Biochemist: A negatively charged aspartate stands out on an otherwise largely uncharged helical patch of our target, the two-component-system connector protein AriR from Gammaproteobacteria. The binder facing it is a nanobody.

The target sequence: MHQQPDIYARLQDTALSDYFRNAGDKLVDESAVMSLAINSILQSEGHLNNKAIILWLIQALETTDDVVTADVIRKTLEIVVGYTMDDI

The starting binder: QLQLVESGGGLVQAGGSLRLSCTASGSAEYMGWFRQGPGKEREFVASILIKFRLVYYVDSVKGRFTISRDNAKNTLYLQMNSLKSEDTAVYYCAASTDYPDFDFDHWGKGTRVTVSS

A model of the two together, with the target as the first chain:
Amino acid sequence: MHQQPDIYARLQDTALSDYFRNAGDKLVDESAVMSLAINSILQSEGHLNNKAIILWLIQALETTDDVVTADVIRKTLEIVVGYTMDDI
Amino acid sequence: QLQLVESGGGLVQAGGSLRLSCTASGSAEYMGWFRQGPGKEREFVASILIKFRLVYYVDSVKGRFTISRDNAKNTLYLQMNSLKSEDTAVYYCAASTDYPDFDFDHWGKGTRVTVSS
């Protein structure tokens, strides 16, 4: 059985997971930031959900002084917020 | 073929500081530090996504440890301040070349840190 690990399988929001899985080359940098956020939250024994990811990304954005990096984080944040606001 | 060589370990009194270095022979986008204390399993300490300089630390080292990178020297650093006896371990540098998967597939041989009380 040849399956690569899928970090998005840990995310309960399947629509958000599918968006990143299906993005291909269009979201490589945003996918890397998302992967770091997910792993960071899981390492801290926090609950992995869209709100936790949003808080992580906001903190990362506040501590980043590079314009290109901030743009990638901001784009990632916009995607996650888009999938989150429907149920809040 | 990516090679990772750690240095900077040693004996230090509690409350002291050490800086660990890891020199890489090639490119990796995701690097980190792990440690293994006496009689314990290896545990994650800190990581950096190098392209974006995004860092993460486990809670037990937040505020005391700082990860940074010197791109010109291809070297990753771990500045360890306010060291505690619990920080005694062999510290390993690790890298992932299967980006964006976090499966660390390259490891150094480790450098020993001993914190005495």
């Amino acid at each position: 059985m040849h399956q690569q690990p899928d970090i998005y399988a840990r995310l309960q929001d399947t629509a958000l997971s599918d968006y990143f899985r299906n993005a291909g080359d269009k979201l490589v940098d945003e996918s890397a930031v998302m992967s770091l956020a997910i792993n960071s939250i899981l390492q801290s024994e926090g609950h992995l959900n869209n709100k936790a990811i949003i808080l992580w990304l906001i903190q990362a954005l506040e501590t980043t002084d590079d314009v290109v990096t901030a743009d990638v984080i901001r784009k990632t944040l916009e995607i996650v917020v888009g999938y989150t606001m429907d149920d809040i | 073929q990516l090679q990772l060589v750690e240095s900077g370990g040693g004996l230090v009194q509690a409350g002291g500081s050490l800086r660990l270095s890891c020199t890489a022979s090639g490119s990796a986008e995701y690097m980190g530090w792990f440690r293994q204390g006496p009689g314990k399993e290896r545990e994650f300490v800190a990581s950096i996504l190098i392209k974006f300089r995004l860092v993460y630390y486990v809670d037990s080292v937040k505020g005391r440890f700082t990860i940074s990178r010197d791109n010109a020297k291809n070297t990753l650093y771990l500045q360890m301040n306010s060291l505690k006896s619990e920080d005694t371990a062999v510290y390993y540098c690790a890298a992932s070349t299967d980006y964006p998967d976090f499966d660390f597939d390259h490891w150094g041989k480790g450098t020993r840190v001993t914190v005495s009380s």

How do they meet?

Structural biologist: The structures, and every verdict on whether a mutation helps, harms or preserves binding, are computed rather than measured. Numbering runs sequentially along each chain, without an antibody scheme. That aspartate, target Asp29, forms a salt bridge with Lys51 in the binder's second variable loop, CDR2. Nearby, binder Leu49, Phe52 and Leu54 cover target Ala32, Val33, Leu36, Thr69, Val72 and Ile73. CDR1, CDR3 and the framework add further contacts.

Biochemist: What happens with isoleucine in place of the binder's Lys51?

Structural biologist: Computed binding goes down. Isoleucine cannot form the salt bridge to target Asp29, which may be why, though the mutant has no reliable pose to inspect. A mutant replaces the parent sequence, our best so far, only by scoring above it.

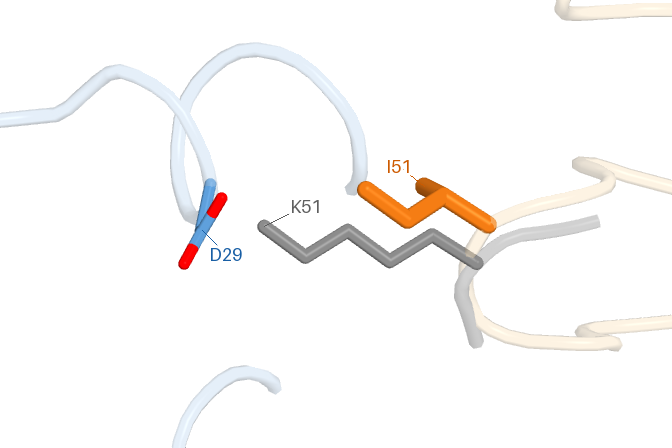
Isoleucine in place of Lys51 near target Asp29, with the old side chain gray, the new one orange and target residues blue. These views use one predicted model apiece and draw its polar contacts as dashes; the description keeps to bonds found in a majority of the models.

Biochemist: And isoleucine in place of Tyr99, in CDR3?

Structural biologist: It scores about level, so the parent sequence stays. The tyrosine rests against target Val28 and Ala32, but the mutant's placement is too uncertain to say whether isoleucine does likewise.

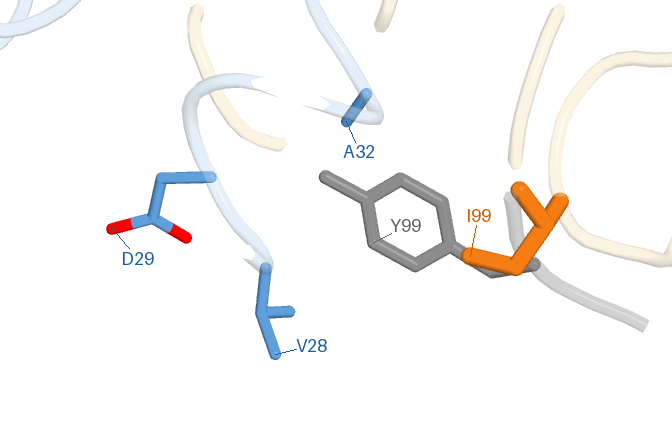
Isoleucine in place of Tyr99, with target Val28, Asp29 and Ala32.

Biochemist: What about glycine in place of Phe102, in the same loop?

Structural biologist: The prediction is essentially unchanged, and the mutation is not kept. The ring lies against target Ser35 and Asn39, which glycine only grazes. Binder Tyr56 gains a hydrogen bond to target Ser44, perhaps offsetting the loss.

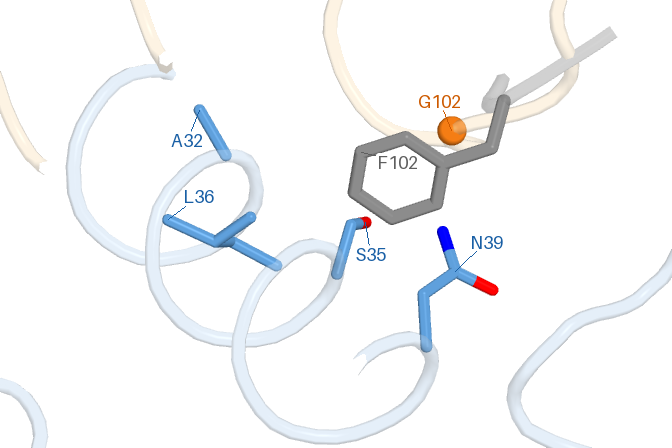
Glycine in place of Phe102, with target Ser35, Leu36 and Asn39.

Biochemist: How does methionine in place of Tyr99 fare?

Structural biologist: It roughly ties with the parent sequence, which stands. The binder shifts, and the ring's packing against target Val28 and Ala32 gives way to faint contact with Ala32 and Ser35.

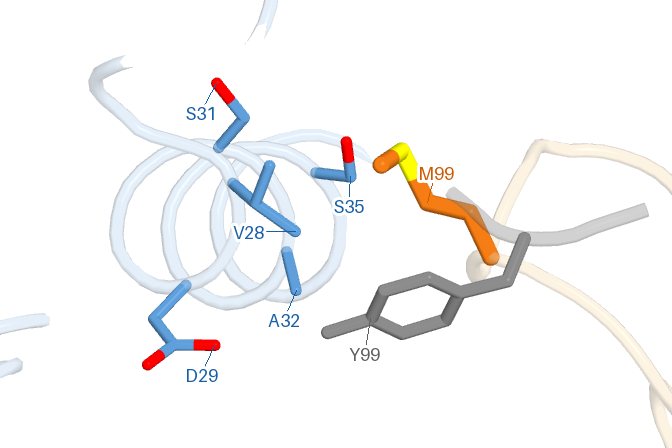
Methionine in place of Tyr99, with target Val28, Ala32 and Ser35.

Biochemist: And something polar, glutamine in place of Tyr99?

Structural biologist: Computed binding again holds steady, and tyrosine stays. The pose moves, leaving glutamine without a consistent partner. With three different replacements tolerated, the aromatic ring seems to contribute little in this parent sequence.

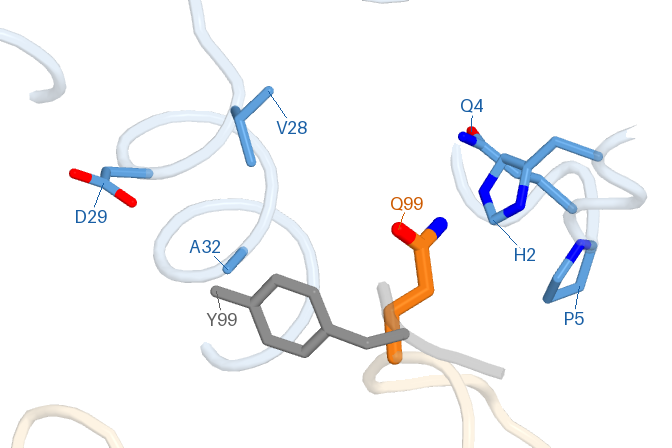
Glutamine in place of Tyr99, with target Gln4, Pro5, Val28 and Ala32.

Biochemist: What of valine in place of Leu49, with asparagine in place of Lys51?

Structural biologist: That mutant scores below the parent sequence. It cannot be docked with confidence. Valine shortens a side chain that meets target Ala32, and asparagine removes the charge paired with target Asp29. Either could be responsible.

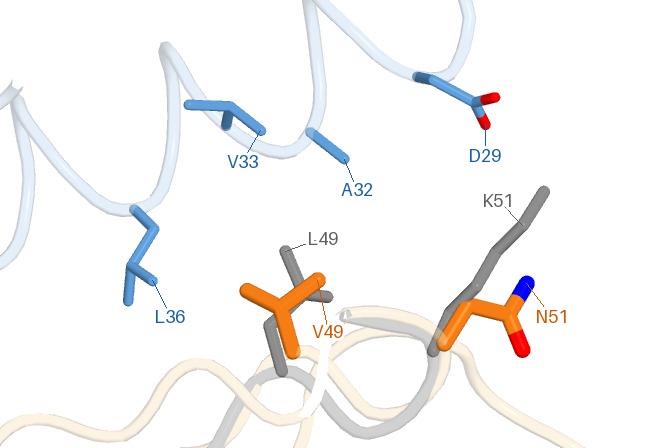
Valine in place of Leu49 and asparagine in place of Lys51, with target Asp29, Ala32, Val33 and Leu36.

Biochemist: Phenylalanine in place of Tyr56, just past the CDR2 loop?

Structural biologist: It comes out ahead in the prediction and becomes the parent sequence. Without its hydroxyl, the ring stays on target Ser40 and trades Gln43 for Ser44. Binder Tyr30 also gains a hydrogen bond to the backbone of target Ala32, so the benefit may be partly indirect.

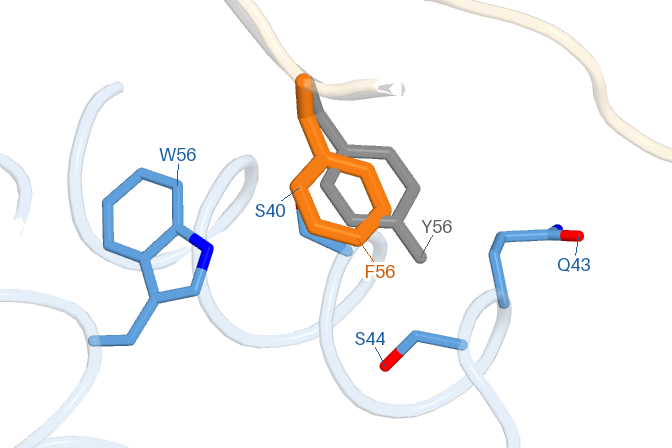
Phenylalanine in place of Tyr56, with target Ser40, Gln43, Ser44 and Trp56.

Biochemist: Now take tyrosine in place of Leu49, asparagine in place of Lys51 and leucine in place of Pro100.

Structural biologist: The calculation strongly disfavors that mutant and finds no dependable pose. In the parent sequence, Leu49 nestles among target Ala32, Val33 and Leu36, Lys51 pairs with target Asp29, and Pro100 touches target Ser31 and Ala32 while its backbone bonds to Ser35. Crowding, lost charge or a looser loop could each contribute.

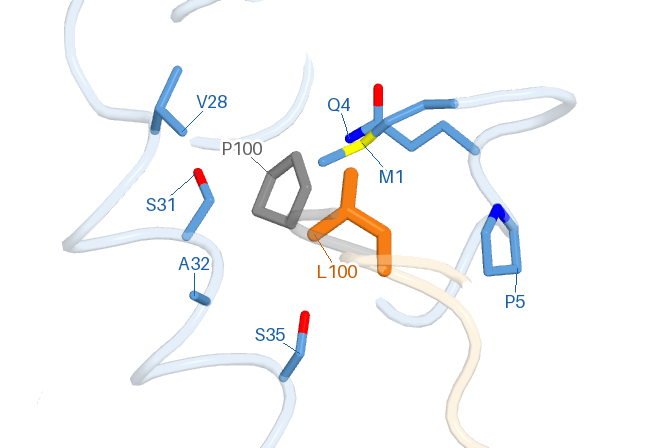
Leucine in place of Pro100, with target Ser31, Ala32 and Ser35.

Biochemist: How about phenylalanine in place of Tyr30, leucine in place of Lys51 and serine in place of Asp101?

Structural biologist: Computed binding goes down sharply, with no trustworthy arrangement of the complex. The mutations remove the hydroxyl bonded to target Ala32, the charge facing target Asp29 and an aspartate resting on target Pro5. Their effects cannot be separated.

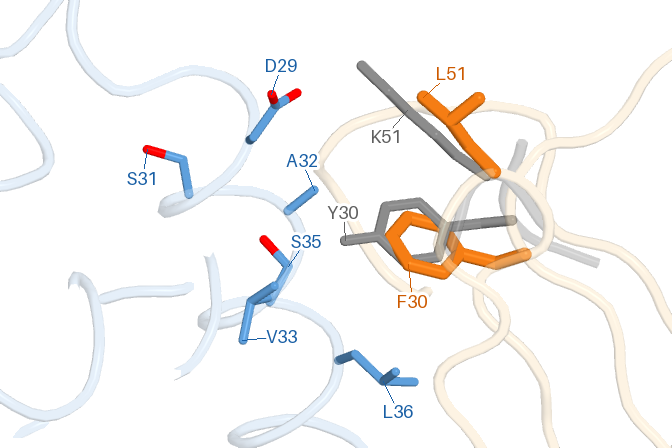
Phenylalanine in place of Tyr30 and leucine in place of Lys51, with target Asp29, Ala32 and Leu36.

Biochemist: And isoleucine in place of Tyr30, in CDR1, by itself?

Structural biologist: This scores above the parent sequence and replaces it. Tyrosine touches target Ala32 and Leu36, whereas isoleucine gives up the hydrogen bond and sits against Ser35 and Leu36. The binder shifts, bringing its framework Phe34 onto target Gln43 and taking its Leu54 off target Thr69. A compact hydrophobic side chain may let it settle better against the helix.

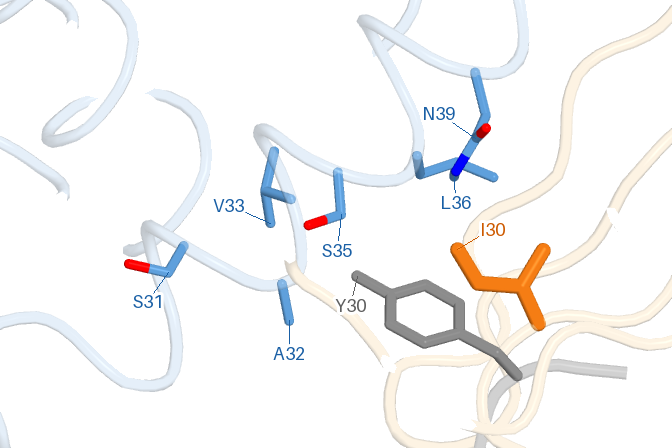
Isoleucine in place of Tyr30, with target Ala32, Ser35 and Leu36.

Biochemist: What does glutamate in place of Asp103 do in CDR3?

Structural biologist: The score hardly moves, so aspartate remains. A glancing contact with target Gln43 becomes an equally faint one with Gln4. Binder Tyr99 gains packing and a hydrogen bond with target Ser31, to no evident advantage.

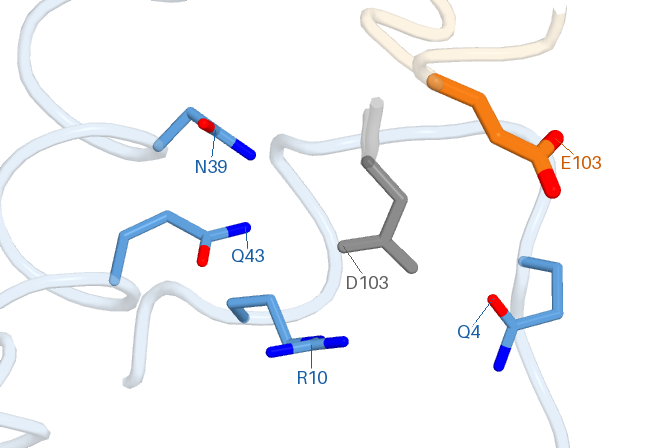
Glutamate in place of Asp103, with target Gln4, Arg10, Asn39 and Gln43.

Biochemist: Consider valine in place of Phe52, arginine in place of Leu54 and tyrosine in place of Phe104.

Structural biologist: That mutant is far inferior by the score, and its pose is unresolved. In the parent sequence, Phe52 covers target Asp29, Thr69 and Val72, Leu54 fits among target Val33, Leu36, Trp56 and Ile73, and Phe104 meets target Gln43. Shrinking one hydrophobic residue and charging another plausibly spoils the CDR2 fit, though neither change is isolated.

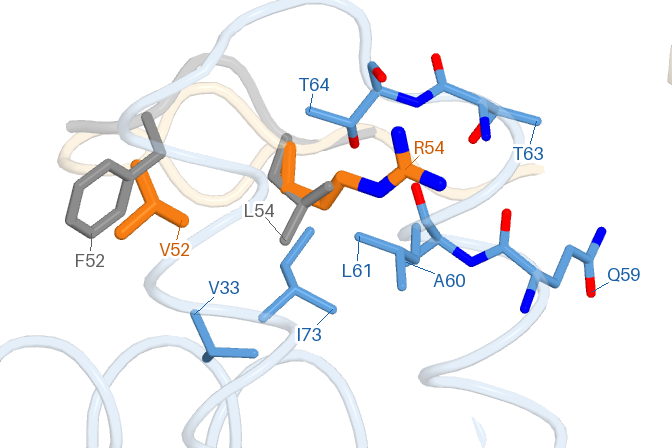
Arginine in place of Leu54 and valine in place of Phe52, laid onto the earlier pose, with target Val33, Ala60, Thr64 and Ile73.

Biochemist: What about aspartate in place of Pro100 with arginine in place of Asp101?

Structural biologist: Computed binding goes up, and both are carried forward. Position 100 retains a backbone-to-backbone hydrogen bond with target Ile7. Asp101 brushes target Pro5, Asp6 and Ile7, while arginine lightly reaches Gln4, Pro5, Ile7, Ser35 and Asn39. Binder Tyr99 gains a backbone hydrogen bond to target Ser35. The loop may sit better, but the credit belongs to the pair.

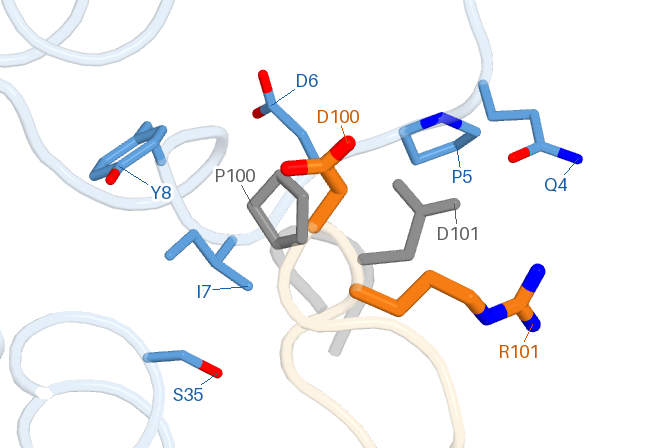
Aspartate in place of Pro100 and arginine in place of Asp101, with target Gln4, Pro5, Asp6, Ile7 and Ser35.

Biochemist: And leucine in place of Ile48, tyrosine in place of Phe52 and asparagine in place of Phe56?

Structural biologist: They come out far behind in the prediction, with no convincing pose. Ile48 only skims target Leu36, but Phe52 lies on target Asp29, Thr69 and Val72, and Phe56 on target Ser40 and Trp56. Making both aromatic positions more polar may be costly.

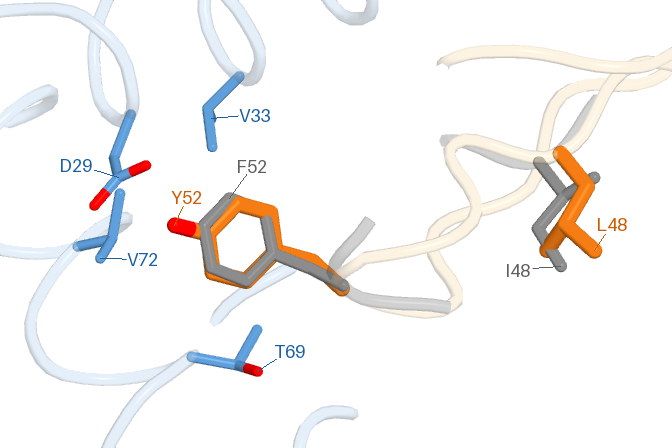
Tyrosine in place of Phe52 and leucine in place of Ile48, with target Asp29, Val33, Thr69 and Val72.

Biochemist: What does tyrosine in place of Phe52 do alone?

Structural biologist: It scores below the parent sequence. The ring keeps the same neighbors and adds a hydrogen bond to target Asp29 and a backbone one to target Thr69, so the contacts don't explain the drop. Perhaps stripping water from the hydroxyl costs more than those bonds repay.

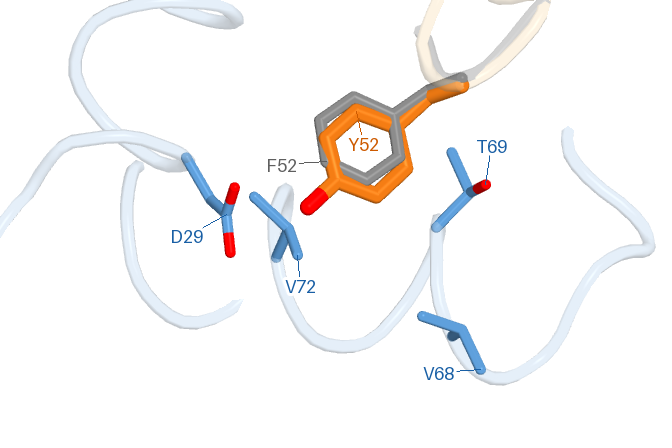
Tyrosine in place of Phe52, with target Asp29, Val68, Thr69 and Val72.

Biochemist: How about glutamate in place of Lys51, with lysine in place of Phe102?

Structural biologist: The pair is heavily disfavored by the calculation. The salt bridge gives way to a negative charge beside target Asp29, presumably repelling it, and binder Phe52 loses target Val72. Lys102 keeps the contact with target Ile7 and the backbone bond to Asn39, but not the ring's packing against Arg10 and Leu42. Charge reversal is the likelier culprit, though both may matter.

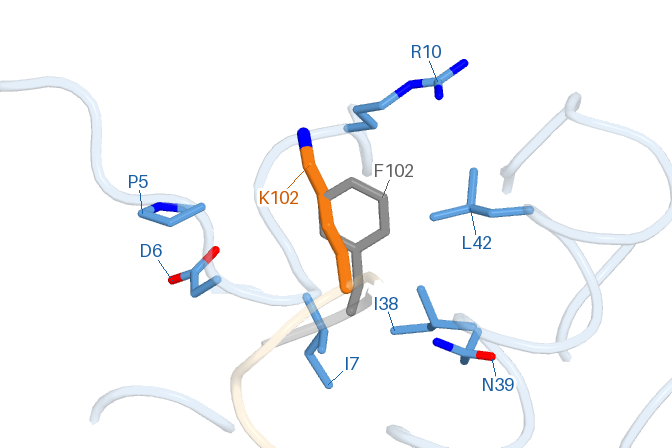
Lysine in place of Phe102, with target Ile7, Arg10, Asn39 and Leu42.

Biochemist: Take lysine in place of the binder's Glu29, tyrosine in place of Phe56 and serine in place of Phe102.

Structural biologist: This mutant is superior by the score and becomes the parent sequence. Binder position 29 has no stable contact either way, and the restored Tyr56 meets target Ser40 and Trp56 just as phenylalanine does. Ser102 keeps target Ile7, releases Arg10 and Leu42, and moves its backbone bond from Asn39 to Gln43. Binder Phe44 gains packing against target Ser44, and binder Phe104 against target Asn39. A smaller residue may let its neighbors approach, but no single mutation can be credited.

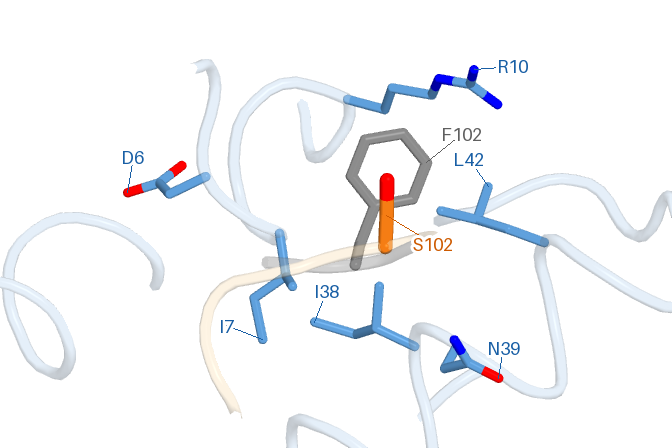
Serine in place of Phe102, with target Ile7, Arg10, Asn39 and Leu42.

Biochemist: And tyrosine in place of Lys29, with glutamate in place of Tyr99?

Structural biologist: Computed binding goes down, so neither is kept. Binder Tyr29 takes over target Ala32 and Ser35 from Tyr99, and binder Ile30 gains target Asn39. Glu99, however, lacks the backbone bond to target Ser35 and merely grazes Pro5. Hydrogen bonds from binder Asp100 to target Ile7 and from binder Arg101 to target Gln4 also vanish. The new CDR1 packing apparently fails to repay a loosened CDR3.

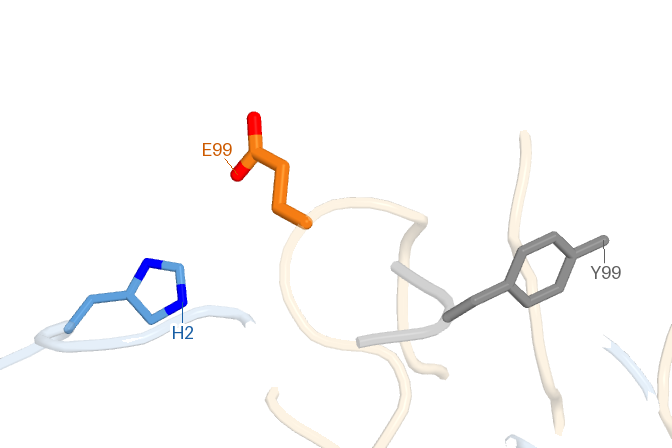
Glutamate in place of Tyr99, with the old binder laid onto the new pose and target His2 drawn.

Biochemist: What about asparagine in place of Ser96, near the base of CDR3?

Structural biologist: The calculation favors it, and it is kept. Serine has no lasting target contact, and asparagine only just reaches target Asn39. Elsewhere, binder Asp100 gains packing against target Pro5, and binder Asp103 a backbone bond to target Asn39. Binder Arg101 loses its bond to target Gln4, and binder Phe104 leaves target Gln43. The gain may come from a rearranged loop.

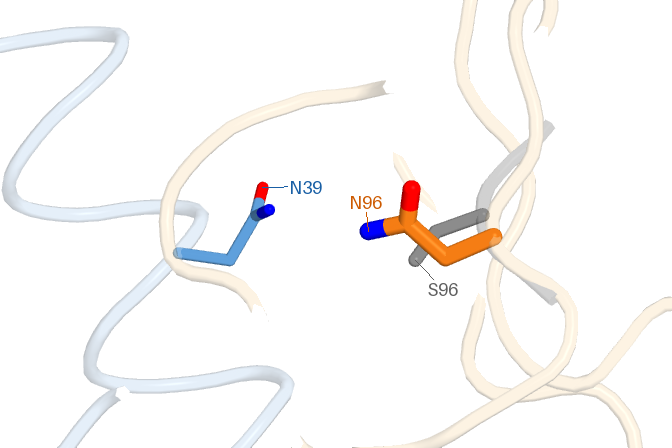
Asparagine in place of Ser96, with target Asn39.

Biochemist: Which design is best overall?

Structural biologist: That mutant, which scores far above the start and has a confidently predicted interface. It carries Lys29, Ile30, Asn96, Asp100, Arg101 and Ser102, with position 56 back at tyrosine.

Its sequence: QLQLVESGGGLVQAGGSLRLSCTASGSAKIMGWFRQGPGKEREFVASILIKFRLVYYVDSVKGRFTISRDNAKNTLYLQMNSLKSEDTAVYYCAANTDYDRSDFDHWGKGTRVTVSS

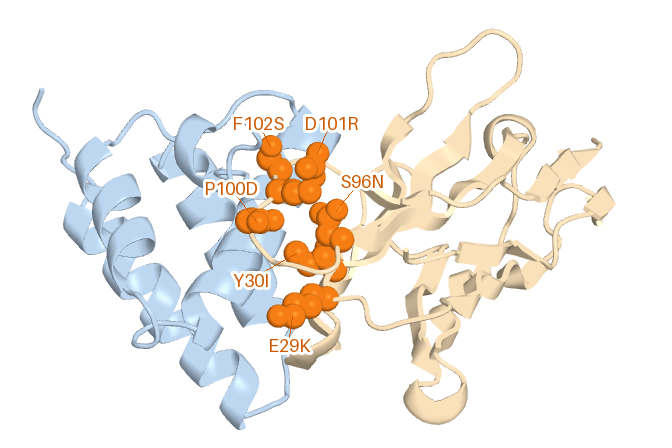
The whole final complex, with the target pale blue, the binder pale orange and side chains that differ from the start as orange spheres.

Biochemist: So what does this target want from a binder?

Structural biologist: The predictions favor a positive charge at binder position 51, facing target Asp29. Every mutant lacking that lysine scores lower, although only one changes it alone. Around it, they favor keeping hydrophobic Leu49, Phe52 and Leu54 over the patch that includes target Val33, Leu36, Val72 and Ile73. They prefer compact isoleucine to tyrosine at binder position 30, and both phenylalanine and tyrosine serve at 56, against target Ser40.

In CDR3, the favored design relies largely on backbone hydrogen bonds, to target Ile7, Ser35, Asn39 and Gln43, and needs no large side chain at 102. By these predictions, avoid removing or reversing the charge at 51, or adding a hydroxyl at 52. Combined mutations also suggest caution with a charge at 54, and with changes that cost CDR3 its backbone bonds.